The target is SsrA-binding protein from unclassified Candidatus Gracilibacteria.

Target sequence: MNKDKYTMLVAKNKKAYFDYDIIDSWEAGIELKGYEVKSIRGKQVNLKGSYVIFSGEDIYVKGMHISAYKVLANKKSILVERERKLFLHKKTISFLKQKTKESGFSLIPLEIYFKGNLIKVKIALVKGRKNYQKKQVLKERSMDRDAKMAMKKYL

Starting minibinder sequence: SVIDLLIELIDAGDELGLEITLLQADWDEDDVLHIRIRIDPVLSDAEAEEKYFAVSEKDLSEEEFEEAFREKGNEAIEEALEAIEAQ

Predicted structure:
């Protein structure tokens, strides 16, 4: 709690910030193998395409890529995208489990960082952006081009 | 820093044929660090050991805190080794 003065970002899910509207977020602990701790200190983490799942009373992140620490010893037996348990209050887990059942809501890891020299994950309840918003940007760009063409007769 | 201390502990485990999994690392409101680890013997079928320890930062210098962490971490490894060998 009082250790947030030691915050340092390790990885950010930039694609998720583009694809989603962020409704709310929570800080979670994460269960890690020792070699994963070493890889995270080296910032060898990729959150792209990762998401949160529920299993029983527990909550996990899936698809979070943590690179293998030992390059020459790296074999297929090291699961770089294995499921990893997250730690949140049970009340929060229950709330998120219910919210993600609602249409249009997802639970996505946005960031992994050091806080108080401990590894934490920021997970967020998000809502997908509709494709018409992206089409509106393209429409506005096309309208700007037409306006530029009309100005050419002035020149 | 705590991450460096954790890595020291992990490396010590590796040298002894023990794979350490970090299960919990949290500060509480009283500046106590809570550490829970699972210790898996790599070269045997012995059951994994789960160990917990806590280290207060309150009223300690950085050096005193680090020494306390190392002492408790090493004790956890030693206790796990004894339990594993007793199997």
């Amino acid at each position: 709690m009082n250790k947030d003065k030691y915050t340092m970002l390790v990885a950010k899910n930039k694609k998720a910030y583009f694809d989603y509207d962020i409704i709310d977020s929570w800080e979670a602990g994460i269960e890690l193998k020792g070699y994963e701790v070493k890889s995270i200190r080296g910032k060898q983490v990729n959150l792209k395409g990762s998401y949160v799942i529920f299993s029983g009373e527990d909550i996990y992140v899936k698809g979070m890529h943590i690179s293998a620490y030992k390059v020459l010893a790296n074999k297929k037996s090291i699961l770089v995208e294995r499921e990893r348990k997250l730690f949140l209050h049970k009340k929060t887990i229950s709330f998120l489990k219910q919210k993600t059942k609602e249409s249009g809501f997802s639970l996505i890891p946005l960031e992994i960082y050091f806080k108080g020299n401990l590894i934490k994950v920021k997970i967020a309840l998000v809502k997908g952006r509709k494709n018409y918003q992206k089409k509106q940007v393209l429409k506005e760009r096309s309208m700007d081009r037409d306006a530029k063409m009309a100005m050419k007769k002035y020149l | 820093s705590v991450i460096d201390l954790l890595i020291e502990l992990i490396d010590a485990g590796d040298e002894l044929g023990l794979e350490i999994t970090l299960l919990q690392a949290d500060w509480d409101e009283d500046d106590v660090l809570h550490i829970r680890i699972r210790i898996d013997p790599v070269l045997s079928d012995a059951e994994a050991e789960e160990k917990y320890f806590a280290v207060s930062e309150k009223d300690l210098s950085e050096e005193e805190f680090e020494e306390a962490f190392r002492e408790k971490g090493n004790e956890a490894i030693e206790e796990a080794l004894e339990a594993i060998e007793a199997q």

Every structure and binding outcome here is a computed prediction, and none comes from a measurement.

## Variant 1

Suppose V2L+D4Q were present. Would the starting design be predicted to become a poorer binder?

Prediction: Yes, a far poorer one. In the binder's first helix, Val2 rests against target Asn117 and Asp4 forms a salt bridge with target Arg41. Leucine adds bulk and glutamine removes the charge, and either could hurt, but the variant has no reliable modelled placement. The starting design remains the parent sequence, the best so far and the base for the next swaps.

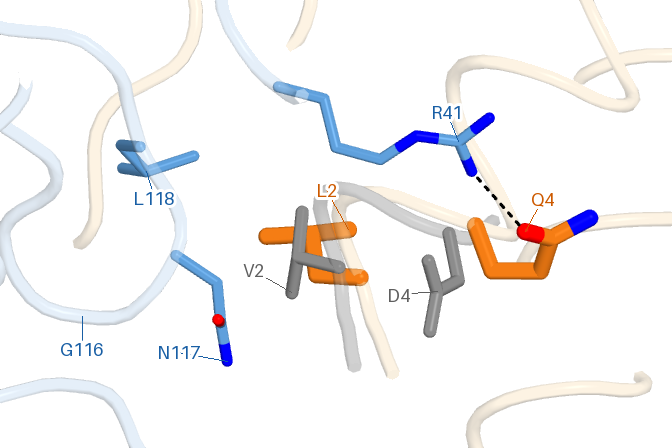
V2L+D4Q near target Arg41 and Asn117, with old side chains gray, new ones orange and target residues blue. Only one of the repeated predictions is pictured each time, with dashes for its possible hydrogen bonds; the description keeps to bonds found in a majority of the models.

## Variant 2

Does the D31S+R38F+E57D variant show enhanced predicted affinity over the parent sequence?

Prediction: No, greatly diminished. Binder Asp31 and Glu57 both pair with target Lys3, while binder Arg38 pairs with target Glu31 despite the like charge of target Lys33 nearby. Removing two charges and shortening a third side chain may undo these salt bridges, though the new complex is too uncertain to tell.

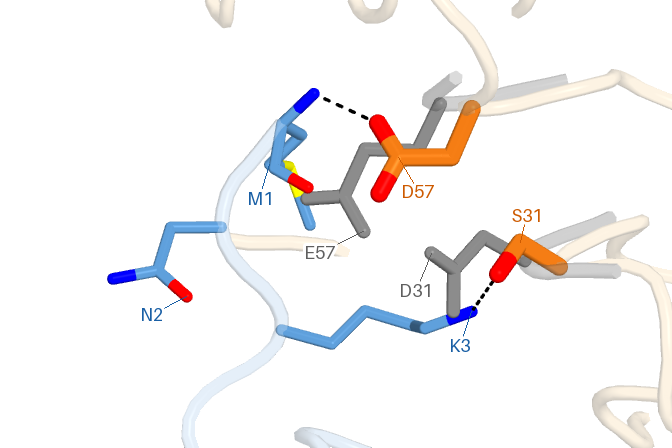
E57D and D31S beside target Met1, Asn2 and Lys3.

## Variant 3

Up, down, or flat: predicted binding after L22R+D26S?

Prediction: Sharply down. In the binder's first strand, Leu22 makes a backbone hydrogen bond with target Leu32 and lies against target Val37, while Asp26 pairs with target Lys120. No dependable complex emerges for the variant. Arginine plausibly suits the nonpolar patch poorly, and serine cannot keep the salt bridge.

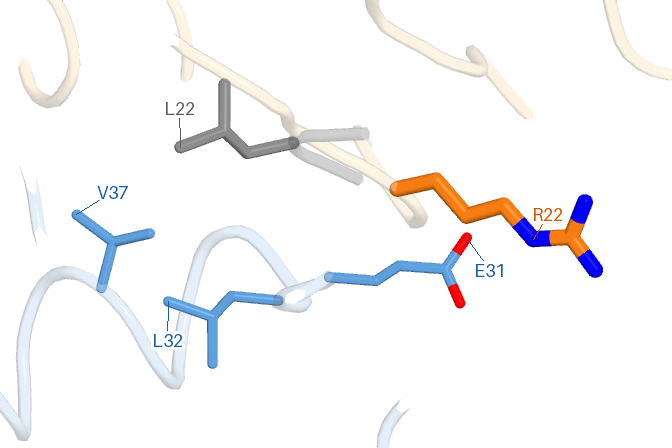
L22R laid onto the earlier design's pose, with target Glu31, Leu32 and Val37.

## Variant 4

Is the L23K+Q24N variant expected to bind the target less well than the parent sequence?

Prediction: No, it binds better. Binder Lys23 keeps leucine's contact with target Glu31 and adds a salt bridge to it, as a long chain with a positive tip can. Binder Asn24 grazes target Phe87, whereas Gln24 has no steady partner. The charge pair is a likely contributor, but neither swap is tested alone. Both carry forward.

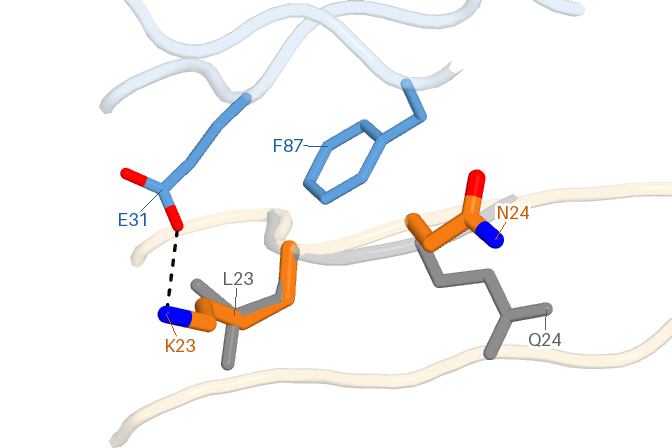
L23K+Q24N with target Glu31 and Phe87.

## Variant 5

Would L22F+L33F be a step backward for this binder?

Prediction: Yes, modelled binding worsens greatly. Binder Leu22 sits against target Val37, and binder Leu33, in the second strand, against target Leu118. Phenylalanine keeps both positions hydrophobic, so its larger, rigid ring may be the difficulty. The variant's placement is too doubtful to confirm any crowding.

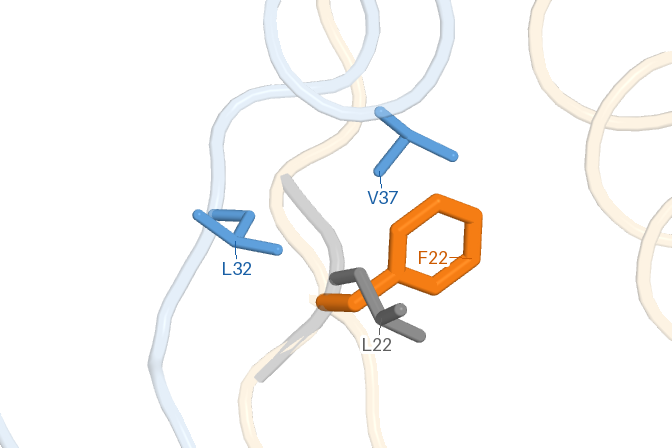
L22F beside target Leu32 and Val37.

## Variant 6

Would I7Q+D11Y+T21V be a gain or a loss for predicted binding?

Prediction: A large loss. Binder Ile7 lies along target Lys38 and Arg41, binder Asp11 pairs with that same lysine, and binder Thr21 touches target Glu31. The swaps take both a nonpolar side chain and a complementary charge from the first helix, which may be why no convincing complex forms.

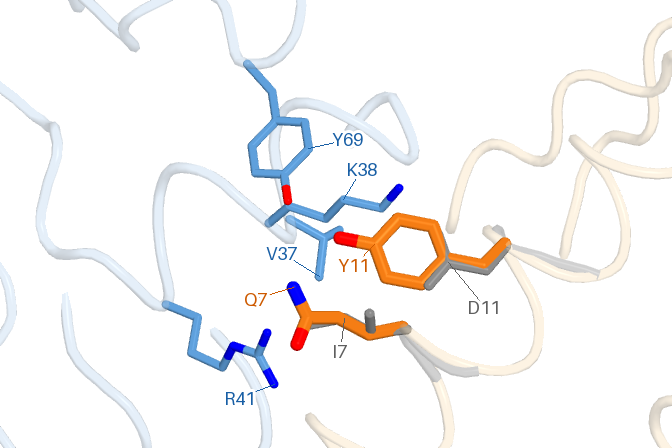
D11Y and I7Q laid onto the earlier design's pose, with target Val37, Lys38, Arg41 and Tyr69.

## Variant 7

Suppose V2P+A12Y+D14E were present. Would this be a poorer binder in the model?

Prediction: No, a better one. Binder Pro2 keeps the contact with target Asn117, Glu14 keeps the salt bridge to target Lys38, and position 12 has no steady partner before or after. Binder Ile3 gains a backbone hydrogen bond with target Asn117, while binder Leu22 loses its contact with target Val37. Proline may steady the start of the helix, although the credit cannot be divided. All three swaps join the parent sequence.

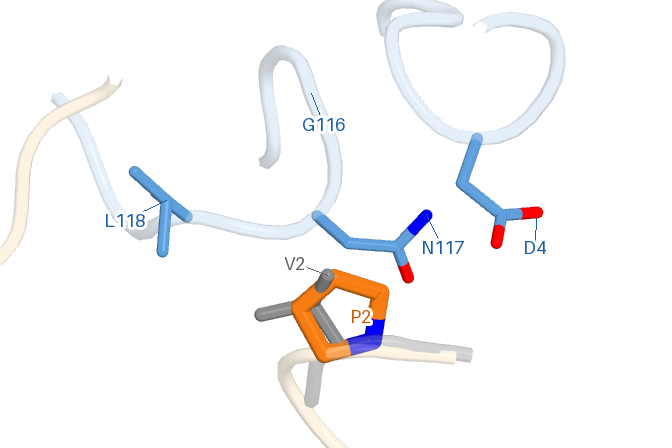
V2P among target Asp4, Gly116, Asn117 and Leu118.

## Variant 8

Does the I7F variant show enhanced computed affinity over the parent sequence?

Prediction: No, greatly diminished. Binder Phe7 still touches target Lys38 and Arg41 and also reaches Val37. Elsewhere, hydrogen bonds from binder Ile3 to target Asn117 and from binder Trp27 to target Gly116 disappear. This swap stands alone, so it is responsible, perhaps because the ring fits the surface less well than isoleucine despite touching more of it.

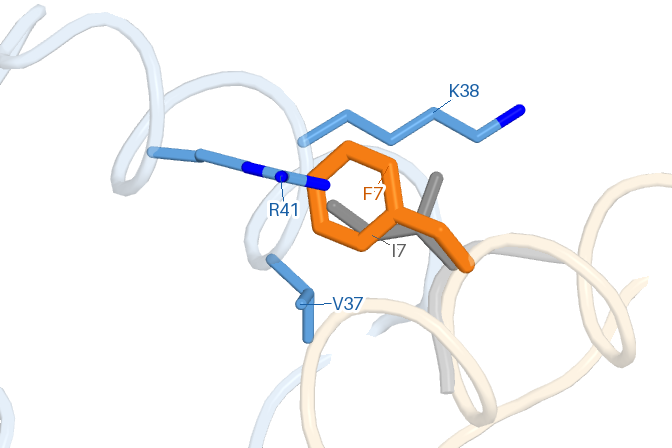
I7F against target Val37, Lys38 and Arg41.

## Variant 9

Up, down, or flat: modelled binding after P2N+I10W+D11Q?

Prediction: Far down. Binder Ile10 nestles against target Gly34 and Val37, where tryptophan may be too large. The variant also replaces the proline beside target Asn117 and removes a charge facing target Lys38. With its position on the target unresolved, any of these could contribute.

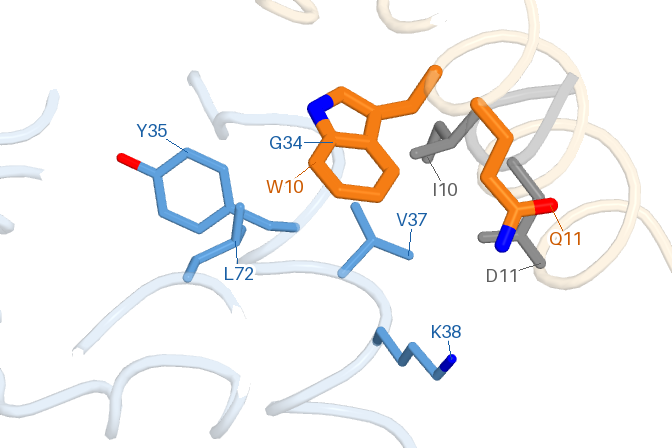
I10W and D11Q near target Gly34, Val37 and Lys38.

## Variant 10

Is the S1K+I10Q+D31T variant predicted to bind less well than the parent sequence?

Prediction: Yes, much less well. In the parent sequence, Ser1 touches target Asn117 and Asp31 now has no steady partner. A polar glutamine in place of binder Ile10 seems ill suited to target Gly34 and Val37, but there is no trustworthy complex in which to check this.

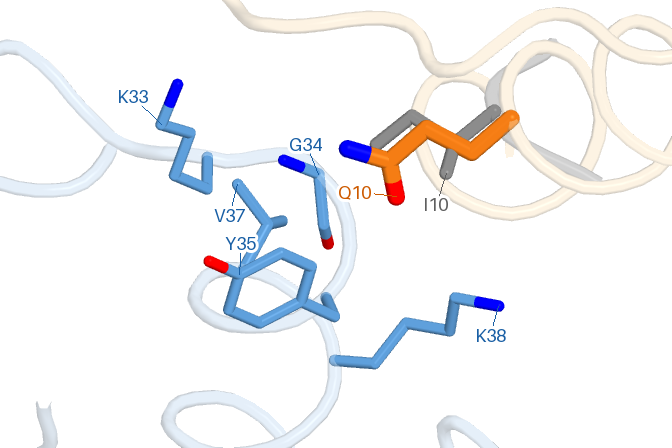
I10Q laid onto the earlier design's pose, with target Gly34, Val37 and Lys38.

## Variant 11

Would P2A+D4K+D31S be a step backward for this binder?

Prediction: Yes, expected binding worsens. Binder Ala2 only brushes target Gly116 and Asn117, and Lys4 loses aspartate's salt bridge to target Arg41, which a positive side chain may repel. Binder position 31 has no steady contact either way. The hydrogen bonds from binder Ile3 and Trp27 to the target's loop also go.

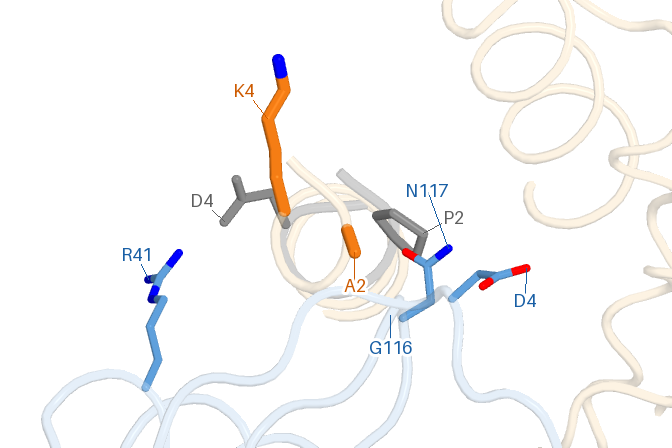
P2A and D4K with target Arg41, Gly116 and Asn117.

## Variant 12

Would I7V+E14R be a gain or a loss for computed binding?

Prediction: A large loss. The smaller Val7 of the binder still meets target Lys38 and Arg41. Binder Arg14, however, gives up glutamate's salt bridge to Lys38 and finds no steady replacement. Charge reversal is the more visible explanation, though trimming position 7 may also matter.

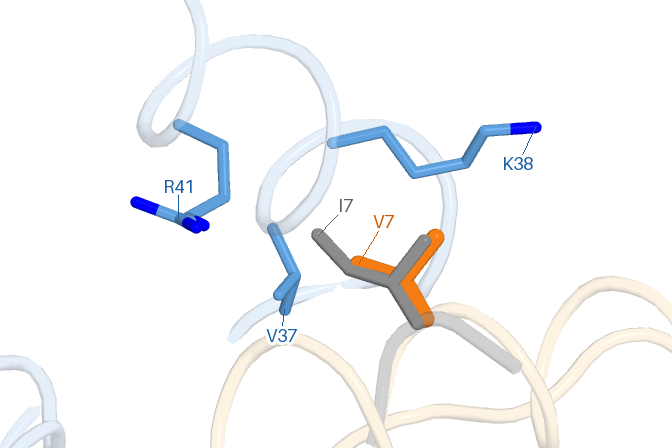
I7V beside target Val37, Lys38 and Arg41.

## Variant 13

Suppose D11Y+N24Q were present. Would this be expected to become a poorer binder?

Prediction: Yes, a poorer one. Binder Tyr11 leans on target Lys38 and hydrogen bonds to target Tyr69, but aspartate's salt bridge is gone. Binder Gln24 loses asparagine's light touch on target Phe87. The new tyrosine contacts apparently do not repay what the two swaps remove.

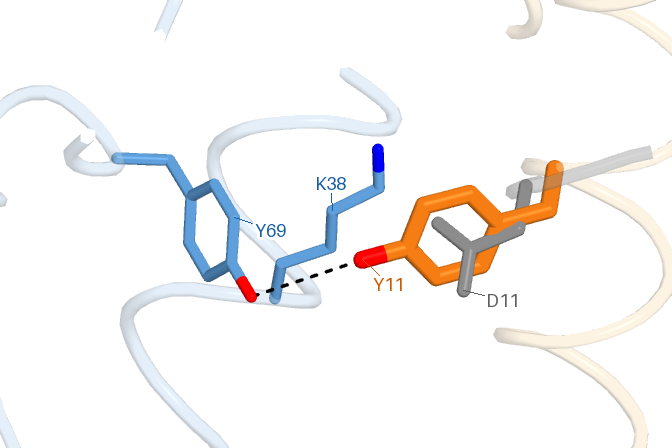
D11Y with target Lys38 and Tyr69.

## Variant 14

Does the K23L+D31G+I39V variant show enhanced predicted affinity over the parent sequence?

Prediction: No, diminished. Binder Leu23 still touches target Glu31 but cannot form lysine's salt bridge. Binder Thr21 also loses contact with that glutamate, and binder Ile3 loses its hydrogen bond to target Asn117. This fits a useful role for Lys23, although the other two swaps, which have no steady target contacts, could unsettle the second strand.

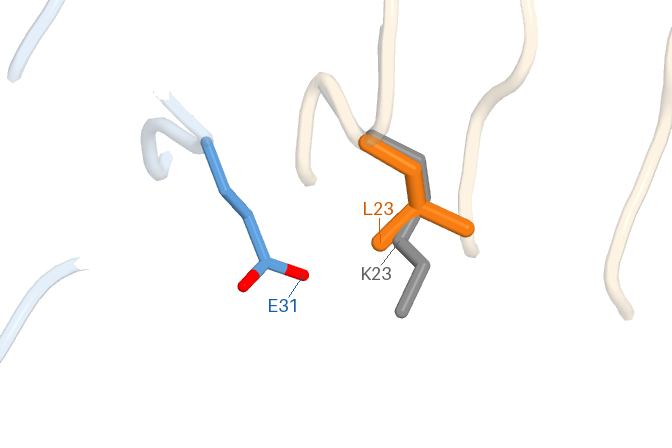
K23L next to target Glu31.

## Variant 15

Up, down, or flat: expected binding after P2H+I10Q?

Prediction: Steeply down. Histidine replaces the binder's proline beside target Asn117, and glutamine replaces its isoleucine against target Gly34 and Val37. The variant cannot be placed with confidence. Every variant that replaces Ile10 fares this way, suggesting a need for a medium-sized nonpolar side chain, though each carries other swaps too.

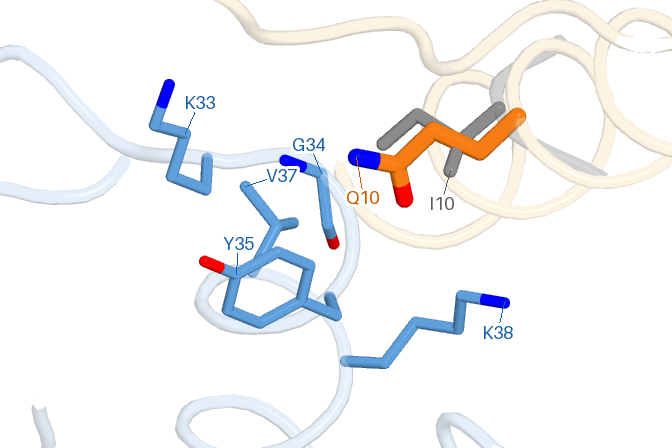
I10Q overlaid on the earlier design's pose, near target Gly34, Tyr35 and Val37.

## Variant 16

Is the T21S+K72A+N74E variant modelled to bind less well than the parent sequence?

Prediction: Yes, less well. Binder Thr21 rests on target Glu31, whereas Ser21 only skims target Leu32, Lys33 and Gly34. Binder Ala25 gains a backbone hydrogen bond to target Lys120. Threonine's methyl group may help seat the strand, but the two second-helix swaps also change the binder's charge, despite having no steady target contact.

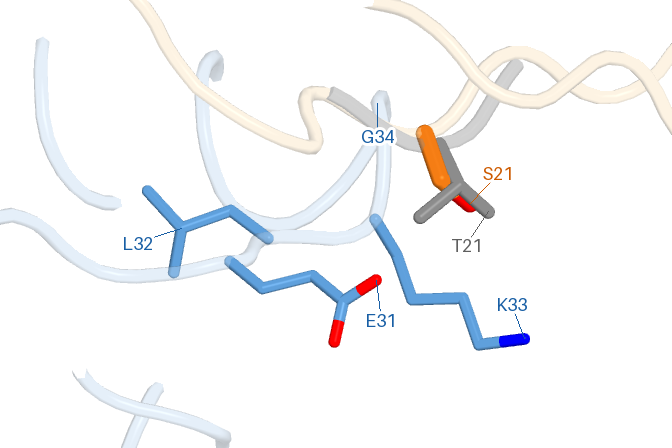
T21S along target Glu31, Leu32, Lys33 and Gly34.

## Variant 17

Would F65V be a step backward for this binder?

Prediction: No, a step forward in computed binding. Phe65, in the binder's second helix, grazes target Met1, and Val65 has no steady target contact. Elsewhere, binder Pro2 reaches target Gly116, binder Leu6 meets target Val37, and the backbone of binder Ala25 hydrogen bonds to target Lys120. The benefit seems indirect, perhaps from a shift in how the binder sits. The hydrogen bonds from binder Ile3 and Trp27 are lost, so they appear dispensable. This variant becomes the parent sequence.

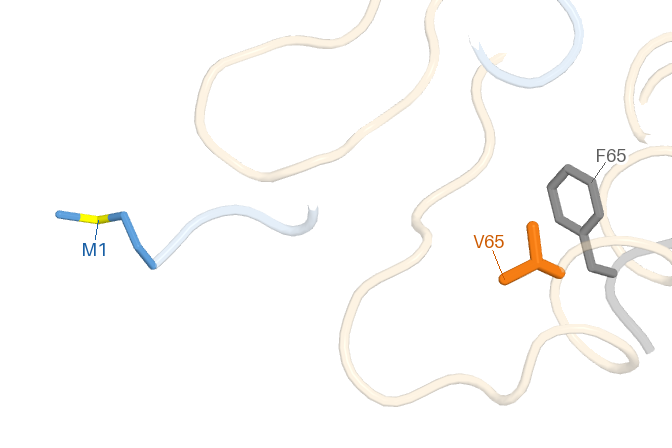
F65V with target Met1.

## Variant 18

Would E57H+F69H be a gain or a loss for predicted binding?

Prediction: A large loss. Glu57, in a binder loop, now pairs with target Lys5, and the mostly neutral histidine makes no steady contact. Binder position 69 brushes target Asn117 before and after. Binder Lys23 and Ala25 also lose their packing against target Glu31 and Leu118, respectively. These losses may outweigh any relief from binder Asp26 no longer lying near the like charge of target Glu27. Neither swap is kept.

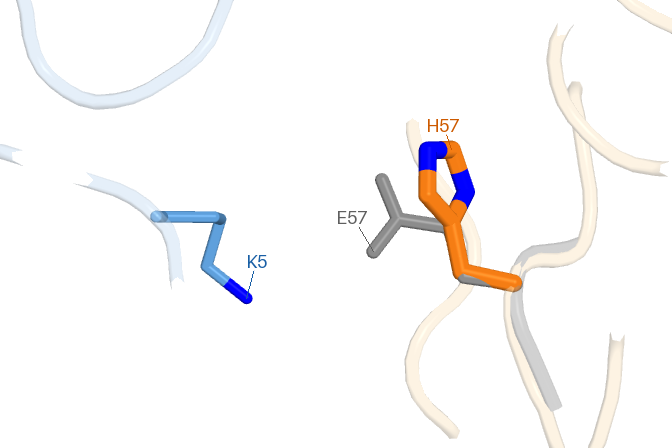
E57H beside target Lys5.

## What the predictions favor

The best design is variant 17, which carries V2P+A12Y+D14E+L23K+Q24N+F65V and is predicted to bind far better than the starting design, with a confidently modelled interface.

Final sequence: SPIDLLIELIDYGEELGLEITLKNADWDEDDVLHIRIRIDPVLSDAEAEEKYFAVSEKDLSEEEVEEAFREKGNEAIEEALEAIEAQ

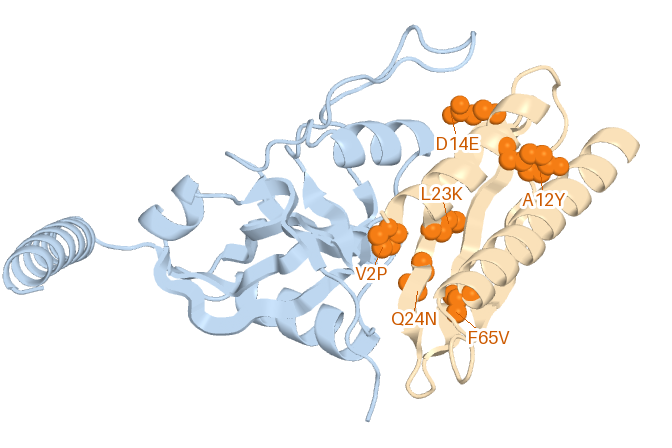
The whole final complex, with the target pale blue, the binder pale orange and side chains that differ from the start as orange spheres.

On the binder's first helix, the predictions favor aliphatic side chains flanked by acids. Ile3 meets target Phe114, Leu118 and Ile119, while Leu6, Ile7 and Ile10 together cover target Gly34, Val37, Lys38 and Arg41. Binder Asp4 pairs with target Arg41, and Asp11 and Glu14 with target Lys38. A compact Pro2 sits by target Gly116 and Asn117.

Along the first strand, they favor backbone pairing of binder Ile20 and Leu22 with target Gly34 and Leu32, with Thr21 and Lys23 against target Glu31, although the lysine's salt bridge is absent from the final model. Binder Ala25, Trp27 and the second strand's Leu33 give target Leu118 nonpolar neighbors. Further acids meet further lysines: binder Asp26 pairs with target Lys120, and binder Asp31 and Glu57 with target Lys5.

The predictions disfavor removing or reversing the acids that face the target's positive charges, and placing aromatic or polar side chains at binder positions 7, 10 and 22. Among these warnings, only I7F is tested alone, and the rest are inferred from combined swaps.